# Fitting a nanobody to an archaeal acyl-CoA thioesterase

This site on an archaeal acyl-CoA thioesterase poses a mixed chemical problem: its strands and loops place greasy side chains beside charges and exposed backbone. A binder must cover the former while leaving the latter with suitable partners. The structures and binding effects here are a model's plausible guesses, and none is measured.

Target sequence: MFSSTTEQRVYYADTDHGGVAYYASYLRRFEVGRTELLRELGIEQGELDREGILLPVVEVKCEYKSPALYNDIILIETSIMKIGNKSITFSYGILRKEGRKLLAQGHTVNVFAKGTSSTEIPPDIRKKLEKS

Starting nanobody: QVQLQESGGGLVQAGGSLRLSCTYSGQTLDVSHVGWFRQAPGKERETVATIIISTGATQYADAVKGRFTISRDNAKDTVYLEMNSLKPEDTAVYYCASRAIYSSRNEYENWGQGTQVTVSS

Backbone model:
């Protein structure tokens, strides 16, 4: 399975009054991980946008294991778990870098879309996704 | 620098079971993935199963789905391969390998020496 790791710091704006990351901030971190993984495969979101191809999330799951805290350095470990005809399933692990403690994990299902309709994965994109 | 050592290989009759172990050491916090691979004589090495150390997420080759189970014990820095319903075509040298968290090429960079599994009919 193809994987990518991205580091990020948990900033104060990402936390509530107790210094704990908001639930919604994990979905943003999933997006960061997914974007960087695709870039490593040579799939740029800007190029897809110019071709009228979007990659919306149609399913998300996030399991919270331990809180991320203000000023933590986290690792976003993103993997391609499944490549369908029109979709990709990504899995995510969010770890505190120090000690590699798992803080959260989950997945998204993203579909390729043109306008309001789903579309098959373009062949050139499929080849990039399937290289190991 | 991560070192891996396989154990548990041997001779078994078709339909039998074996459990392989892979213990890794060194910079173990840098390990993101561990995989089992196999190579039969005259064939290319192939992926058998992989596991993400942090989440426990797994993938299997189609030929082994439902018969083999990969698992991990992070307290022991050990990954297992439970092999059930073994067939003669499962005969190969089995290797464990690891991939680093920051591997930019998605390559398994550290390899064990391998353990022979022989399944007799």
């Amino acid at each position: 399975m193809f994987s990518s790791t991205t580091e990020q710091r948990v900033y104060y704006a990402d936390t509530d009054h107790g210094g704990v990351a908001y639930y919604a901030s994990y979905l943003r971190r999933f997006e960061v991980g997914r974007t960087e993984l695709l870039r490593e495969l040579g799939i740029e979101q800007g190029e897809l946008d110019r071709e009228g191809i979007l990659l919306p999330v149609v399913e998300v799951k996030c399991e919270y294991k331990s809180p991320a805290l203000y000023n933590d350095i986290i690792l976003i470990e993103t993997s391609i778990m499944k490549i369908g005809n029109k979709s990709i399933t990504f899995s995510y692990g969010i770890l505190r870098k120090e000690g590699r403690k798992l803080l959260a994990q989950g997945h998204t299902v993203n579909v390729f879309a043109k306008g309001t309709s789903s579309t098959e994965i373009p062949p050139d994109i499929r080849k990039k996704l399937e290289k190991s | 620098q991560v070192q891996l050592q396989e154990s548990g290989g041997g001779l078994v009759q078709a339909g039998g079971s074996l459990r392989l172990s892979c213990t890794y050491s060194g910079q173990t916090l840098d390990v993101s993935h561990v995989g089992w691979f196999r190579q039969a004589p005259g064939k290319e090495r192939e992926t058998v199963a992989t596991i993400i150390i942090s989440t426990g997420a797994t993938q299997y080759a189609d030929a082994v789905k439902g018969r083999f189970t990969i698992s991990r014990d992070n307290a022991k820095d050990t990954v297992y391969l439970e092999m059930n319903s073994l067939k003669p075509e499962d005969t190969a040298v089995y290797y464990c390998a690891s991939r680093a968290i920051y591997s930019s090429r998605n390559e398994y960079e550290n390899w064990g020496q391998g353990t022979q599994v022989t399944v007799s009919s």

Numbering is sequential along each chain, not an antibody scheme. Initially, the binder's CDR1 loop meets target Arg100, CDR2 lies against target Met1, Glu77 and Gln105, and CDR3 follows the target's first strand. Each round makes substitutions in the baseline, the best binder so far.

## Round 1: Arg105Gly

Q: Is Arg105Gly better, worse or the same as the baseline for binding?

A: Better, by prediction, and it is carried forward. The CDR3 arginine has no steady partner, whereas glycine forms a backbone-to-backbone hydrogen bond with target Ser3. Binder Ser104 also gains target Ser4 and Glu40, though binder His33 and Asn106 lose their bonds to Ser3. Removing the side chain probably lets the loop approach the strand.

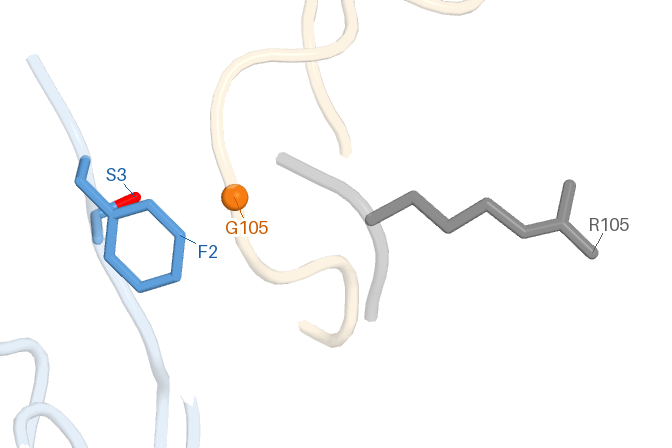
Arg105Gly near target Phe2 and Ser3, with the old binder overlaid on the new pose, the old residue gray, the new orange and the target blue. Throughout, dashed lines are the polar contacts of just the one model drawn; a bond that most other predictions lack is treated as absent in the text.

## Round 2: His33Tyr

Q: Does His33Tyr improve binding?

A: No, predicted binding is far worse. The CDR1 histidine rests against target Met1, but the tyrosine variant cannot be placed reliably. The larger ring may not fit, and histidine stays.

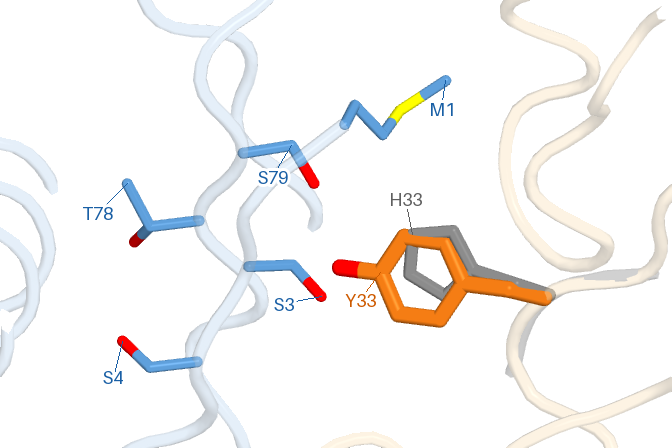
His33Tyr overlaid on the earlier pose, near target Met1, Ser3 and Ser79.

## Round 3: Gln59Phe

Q: What verdict does Gln59Phe earn?

A: Neutral; predicted binding is about flat, and glutamine stays. This CDR2 residue touches target Met1 and Met81 and hydrogen-bonds to the Met81 backbone. Phenylalanine keeps only Met1, which binder His33 stops touching. Greasy contact from the ring may offset the losses.

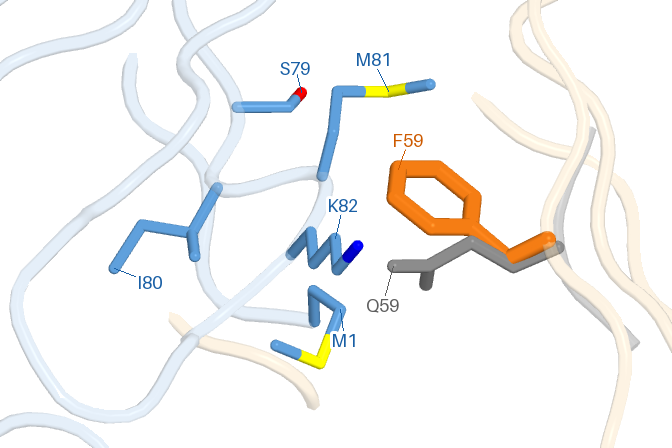
Gln59Phe beside target Met1 and Met81.

## Round 4: Ala57Val

Q: How does Ala57Val compare with the baseline?

A: It is predicted to bind better and joins the baseline. Alanine in CDR2 only grazes target Met81, while valine settles against both Met1 and Met81. Its branched side chain seems to fill this hydrophobic patch, outweighing the contacts that binder His33 and Gln59 give up there.

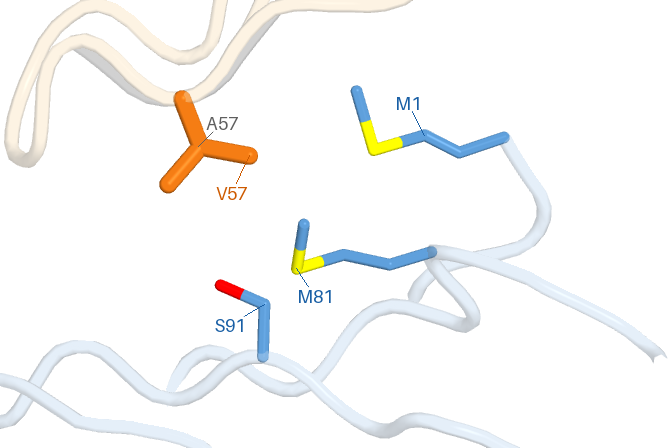
Ala57Val beside target Met1, Met81 and Ser91.

## Round 5: Gly105Met

Q: Does Gly105Met strengthen binding?

A: No, it is predicted to weaken it greatly, so glycine stays. Methionine loses the backbone bond to target Ser3 and merely brushes that residue and Phe2. Binder Ser104 also lets go of target Ser4 and Glu40, suggesting that bulk displaces the loop.

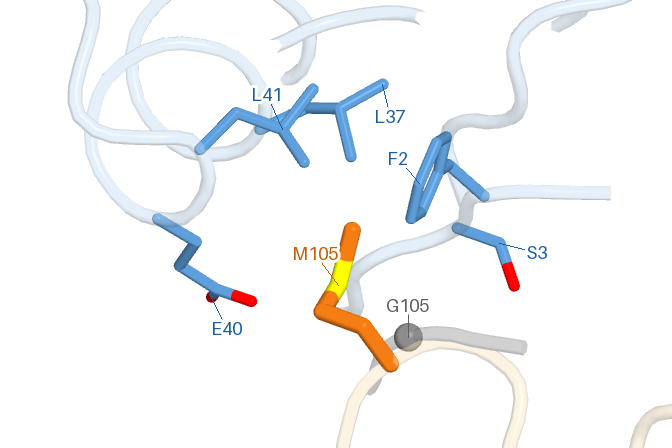
Gly105Met near target Phe2, Ser3 and Glu40.

## Round 6: Ser104Lys

Q: What is the verdict on Ser104Lys?

A: Neutral; computed binding hardly moves, and the baseline stands. The CDR3 serine touches target Ser4 and hydrogen-bonds to target Glu40. Lysine makes a salt bridge with Glu40 but leaves Ser4, apparently an even trade.

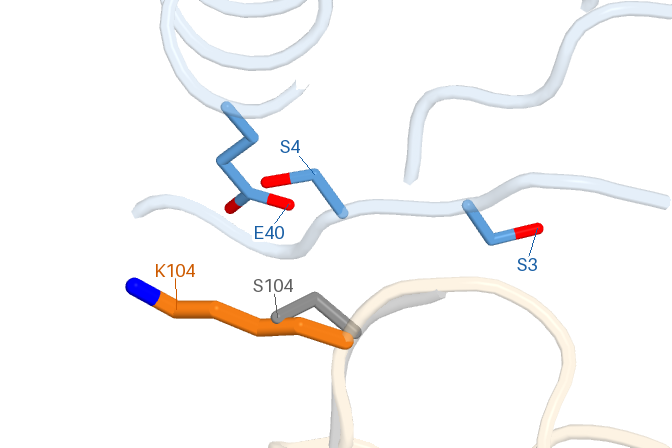
Ser104Lys beside target Ser4 and Glu40.

## Round 7: Thr55Tyr

Q: Is Thr55Tyr better, worse or the same for binding?

A: Far worse in the model, so threonine stays. In CDR2 it sits against target Gln105. Tyrosine keeps that contact, reaches target Tyr92, Gly93 and Leu102, and hydrogen-bonds to target Ser91. These added contacts do not explain the decline.

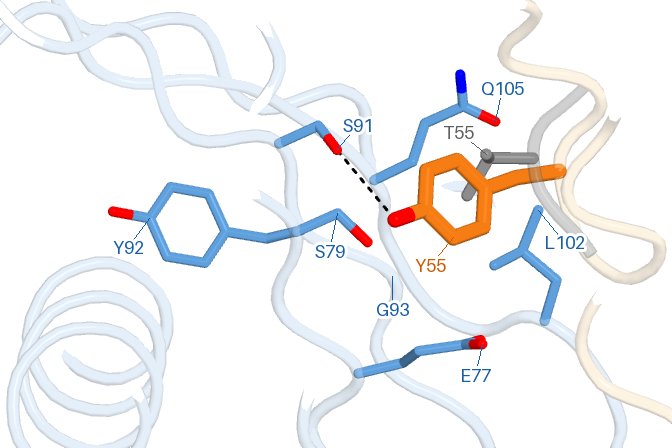
Thr55Tyr among target Ser91, Tyr92, Gly93, Leu102 and Gln105.

## Round 8: His33Lys, Ser54Ala and Tyr102Met

Q: Do His33Lys, Ser54Ala and Tyr102Met together improve binding?

A: No, they make predicted binding far worse and are dropped. In the baseline, binder His33 hydrogen-bonds to target Ser3, binder Ser54 to target Glu77, and binder Tyr102 leans on target Leu75. With all three loops altered, no dependable complex emerges, and no single substitution can be blamed.

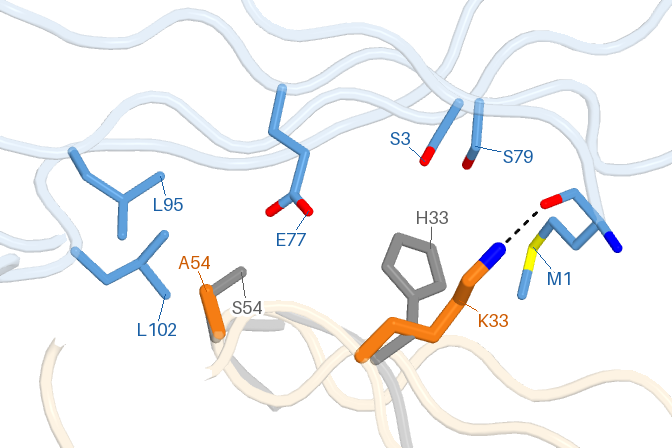
Ser54Ala and His33Lys near target Ser3, Glu77 and Leu95.

## Round 9: Ala100Asp, Ser103Tyr and Ser104Lys

Q: What verdict goes to Ala100Asp, Ser103Tyr and Ser104Lys together?

A: Favourable; predicted binding rises, and all three CDR3 substitutions enter the baseline. Position 100 has no stable contact before or after, Tyr103 only skims target Ser3 and Ser4, and Lys104 lies against target Ser4 and Glu40 without serine's hydrogen bond. Elsewhere, binder His33 gains a bond to target Ser79, and binder Ile101 gains packing against target Thr5. The benefit may come from loop shape, but it cannot be assigned to one substitution.

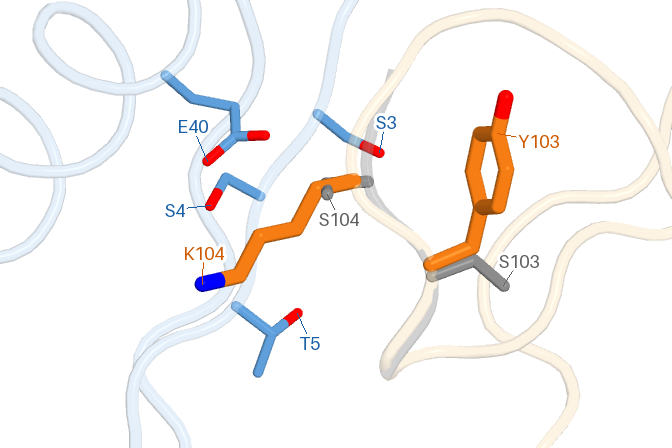
Ser104Lys and Ser103Tyr near target Ser3, Ser4 and Glu40.

## Round 10: Ile101Tyr

Q: Is Ile101Tyr better than the baseline, worse or the same?

A: Worse, by prediction, and it is set aside. Both CDR3 residues hold target Thr5 through packing and a backbone hydrogen bond, and tyrosine adds target Leu75, Glu77, Leu95 and Arg100. However, binder Tyr102 loses Leu75 and binder His33 shifts from target Ser79 to Ser3, so the ring may unsettle its neighbours.

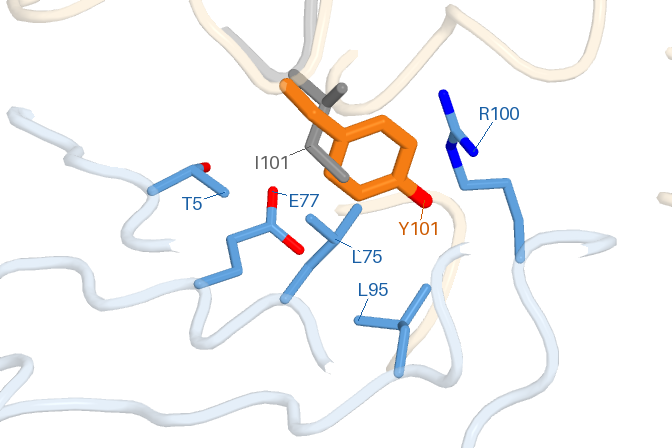
Ile101Tyr among target Thr5, Leu75, Glu77, Leu95 and Arg100.

## Round 11: Lys104Glu

Q: Does Lys104Glu help binding?

A: No, modelled binding is far worse, and lysine stays. Glutamate still touches target Ser4 and Glu40, but it brings a negative charge close to that acid, making repulsion the likely cause. Binder Tyr102 also loses its hydrogen bond to target Glu7.

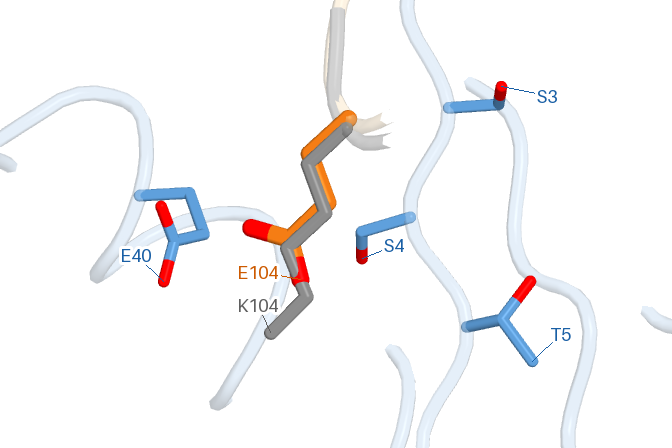
Lys104Glu beside target Ser4 and Glu40.

## Round 12: His33Asp, Lys104Ile and Gly105Ser

Q: What is the verdict on combining His33Asp, Lys104Ile and Gly105Ser?

A: Unfavourable; predicted binding falls steeply, and none is kept. The baseline residues engage target Ser79, Glu40 and Ser3, respectively. The variant has no trustworthy bound arrangement, so the individual effects cannot be traced.

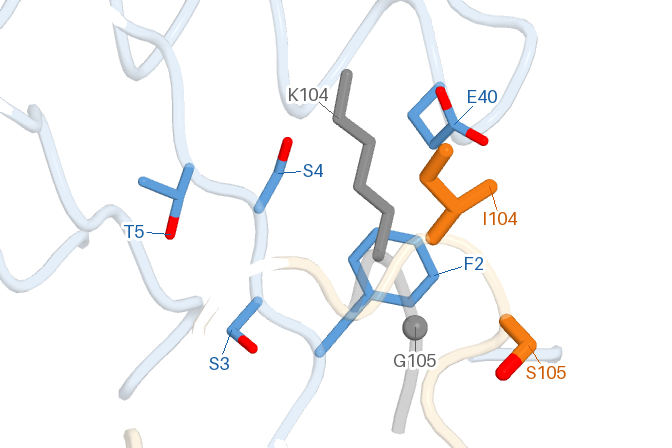
Lys104Ile and Gly105Ser overlaid on the earlier pose, near target Ser3, Ser4 and Glu40.

## Round 13: Ile101Phe

Q: How does Ile101Phe compare with the baseline?

A: It is predicted to bind worse, so isoleucine stays. Like tyrosine, phenylalanine keeps target Thr5 and spreads onto Leu75, Glu77, Leu95 and Arg100. Again binder Tyr102 loses target Leu75 and binder His33 loses target Ser79, and binder Arg99 also releases the target Met1 backbone. The shared result points to ring bulk more than to tyrosine's hydroxyl.

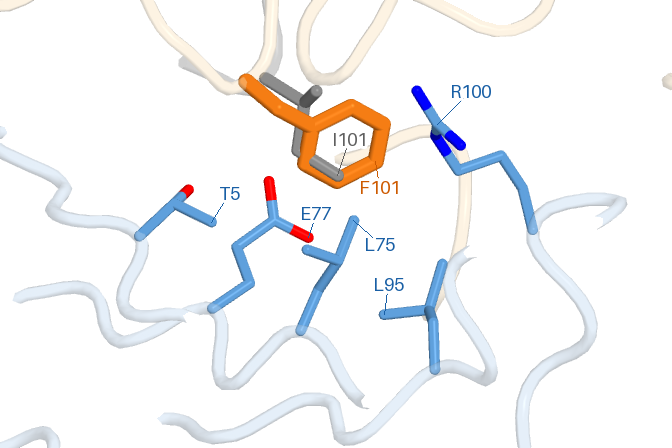
Ile101Phe among target Thr5, Leu75, Glu77, Leu95 and Arg100.

## Round 14: Gln59Phe

Q: Does Gln59Phe improve binding on the present baseline?

A: No, it is roughly neutral in the model and is not adopted. Phenylalanine again keeps target Met1 and gives up the bond to the target Met81 backbone, which suggests that this bond is replaceable.

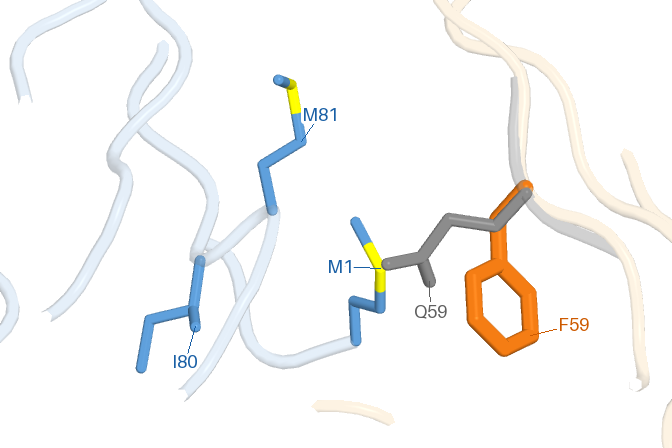
Gln59Phe beside target Met1, Ile80 and Met81.

## Round 15: Thr55Pro

Q: What verdict does Thr55Pro earn?

A: Unfavourable; expected binding drops sharply, and the baseline stands. Threonine contacts target Gln105, whereas the proline variant finds no convincing position. Proline restricts the backbone and lacks an amide hydrogen, so it may distort CDR2.

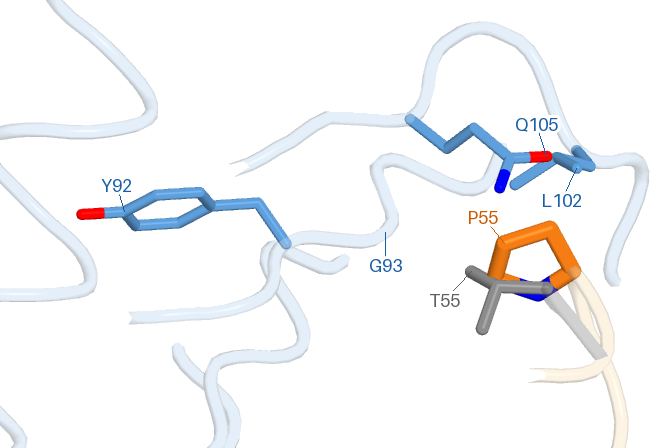
Thr55Pro overlaid on the earlier pose, near target Leu102 and Gln105.

## Round 16: Gly105Leu

Q: Is Gly105Leu better, worse or the same for binding?

A: Far worse, by prediction, so glycine stays. Leucine preserves the backbone bond to target Ser3 and adds target Phe2 and Leu41. Yet binder His33, Tyr102 and Lys104 lose links to target Ser79, Glu7 and Ser4, respectively. As with methionine, fitting a large side chain here seems to cost contacts elsewhere.

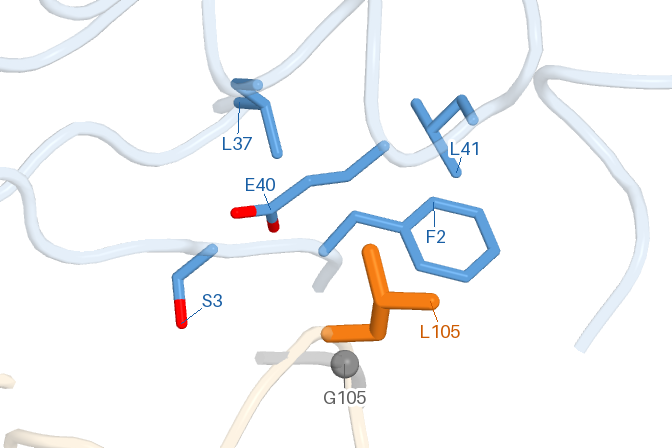
Gly105Leu near target Phe2, Ser3 and Leu41.

## Round 17: Asp30Asn

Q: Does Asp30Asn improve binding?

A: No, predicted binding is about the same, and aspartate stays. This CDR1 residue's salt bridge with target Arg100 becomes a hydrogen bond, so a neutral polar partner appears sufficient.

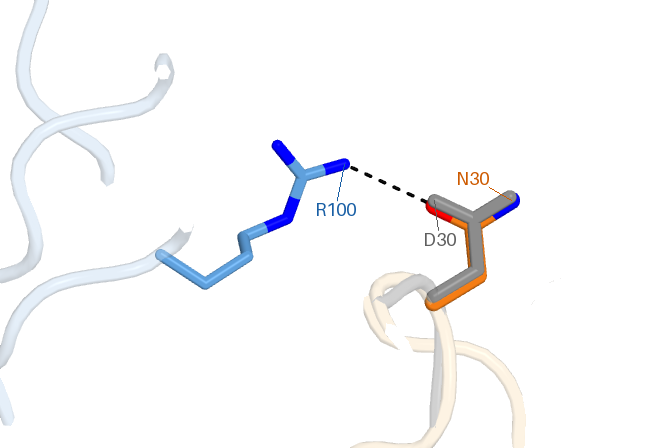
Asp30Asn beside target Arg100.

## Round 18: Ile52Lys

Q: What is the verdict on Ile52Lys?

A: Unfavourable; computed binding is far weaker, and isoleucine stays. It rests against target Met1 from CDR2, while the lysine variant yields no reliable complex. Burying a charge against methionine is a plausible cause.

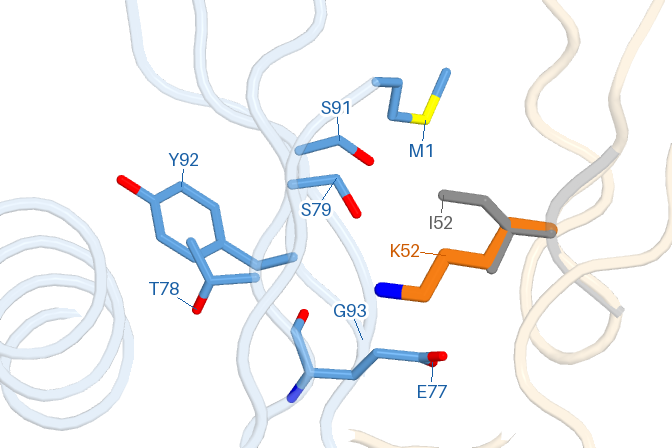
Ile52Lys overlaid on the earlier pose, near target Met1, Glu77 and Ser79.

## What this target wants

The best design is the baseline from round 9, carrying Ala57Val, Ala100Asp, Ser103Tyr, Ser104Lys and Arg105Gly. It is predicted to bind far better than the start, with a confidently modelled interface.

Final nanobody: QVQLQESGGGLVQAGGSLRLSCTYSGQTLDVSHVGWFRQAPGKERETVATIIISTGVTQYADAVKGRFTISRDNAKDTVYLEMNSLKPEDTAVYYCASRDIYYKGNEYENWGQGTQVTVSS

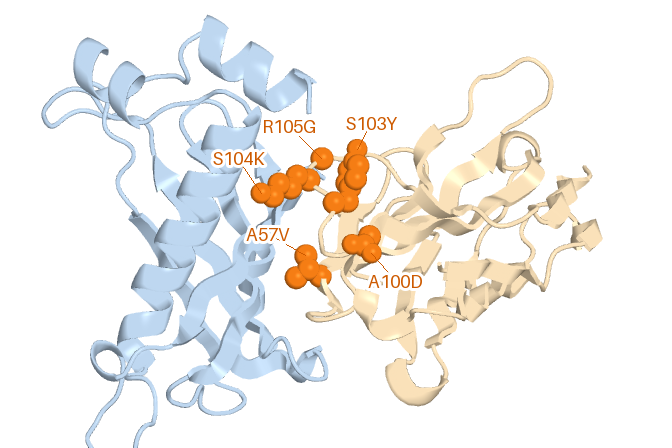
The final complex, with the target pale blue, the binder pale orange and the side chains that differ from the start as orange spheres.

The predictions favour a CDR3 that lies close along the target's first strand, with backbone bonds from binder Gly105 to target Ser3 and from binder Ile101 to target Thr5. They prefer glycine to long side chains at 105, and isoleucine to aromatic rings at 101. Facing target Glu40, binder position 104 accepts serine or lysine, but glutamate is strongly disfavoured.

Over target Met1 and Met81, the predictions favour the branched hydrophobic side chains of binder Ile52 and Val57. Binder positions 30 and 59 are more forgiving, accepting asparagine and phenylalanine, respectively. The model argues against tyrosine at binder position 33, lysine at 52, and tyrosine or proline at 55. More broadly, it disfavours bulk that gains contacts of its own at the expense of its neighbours.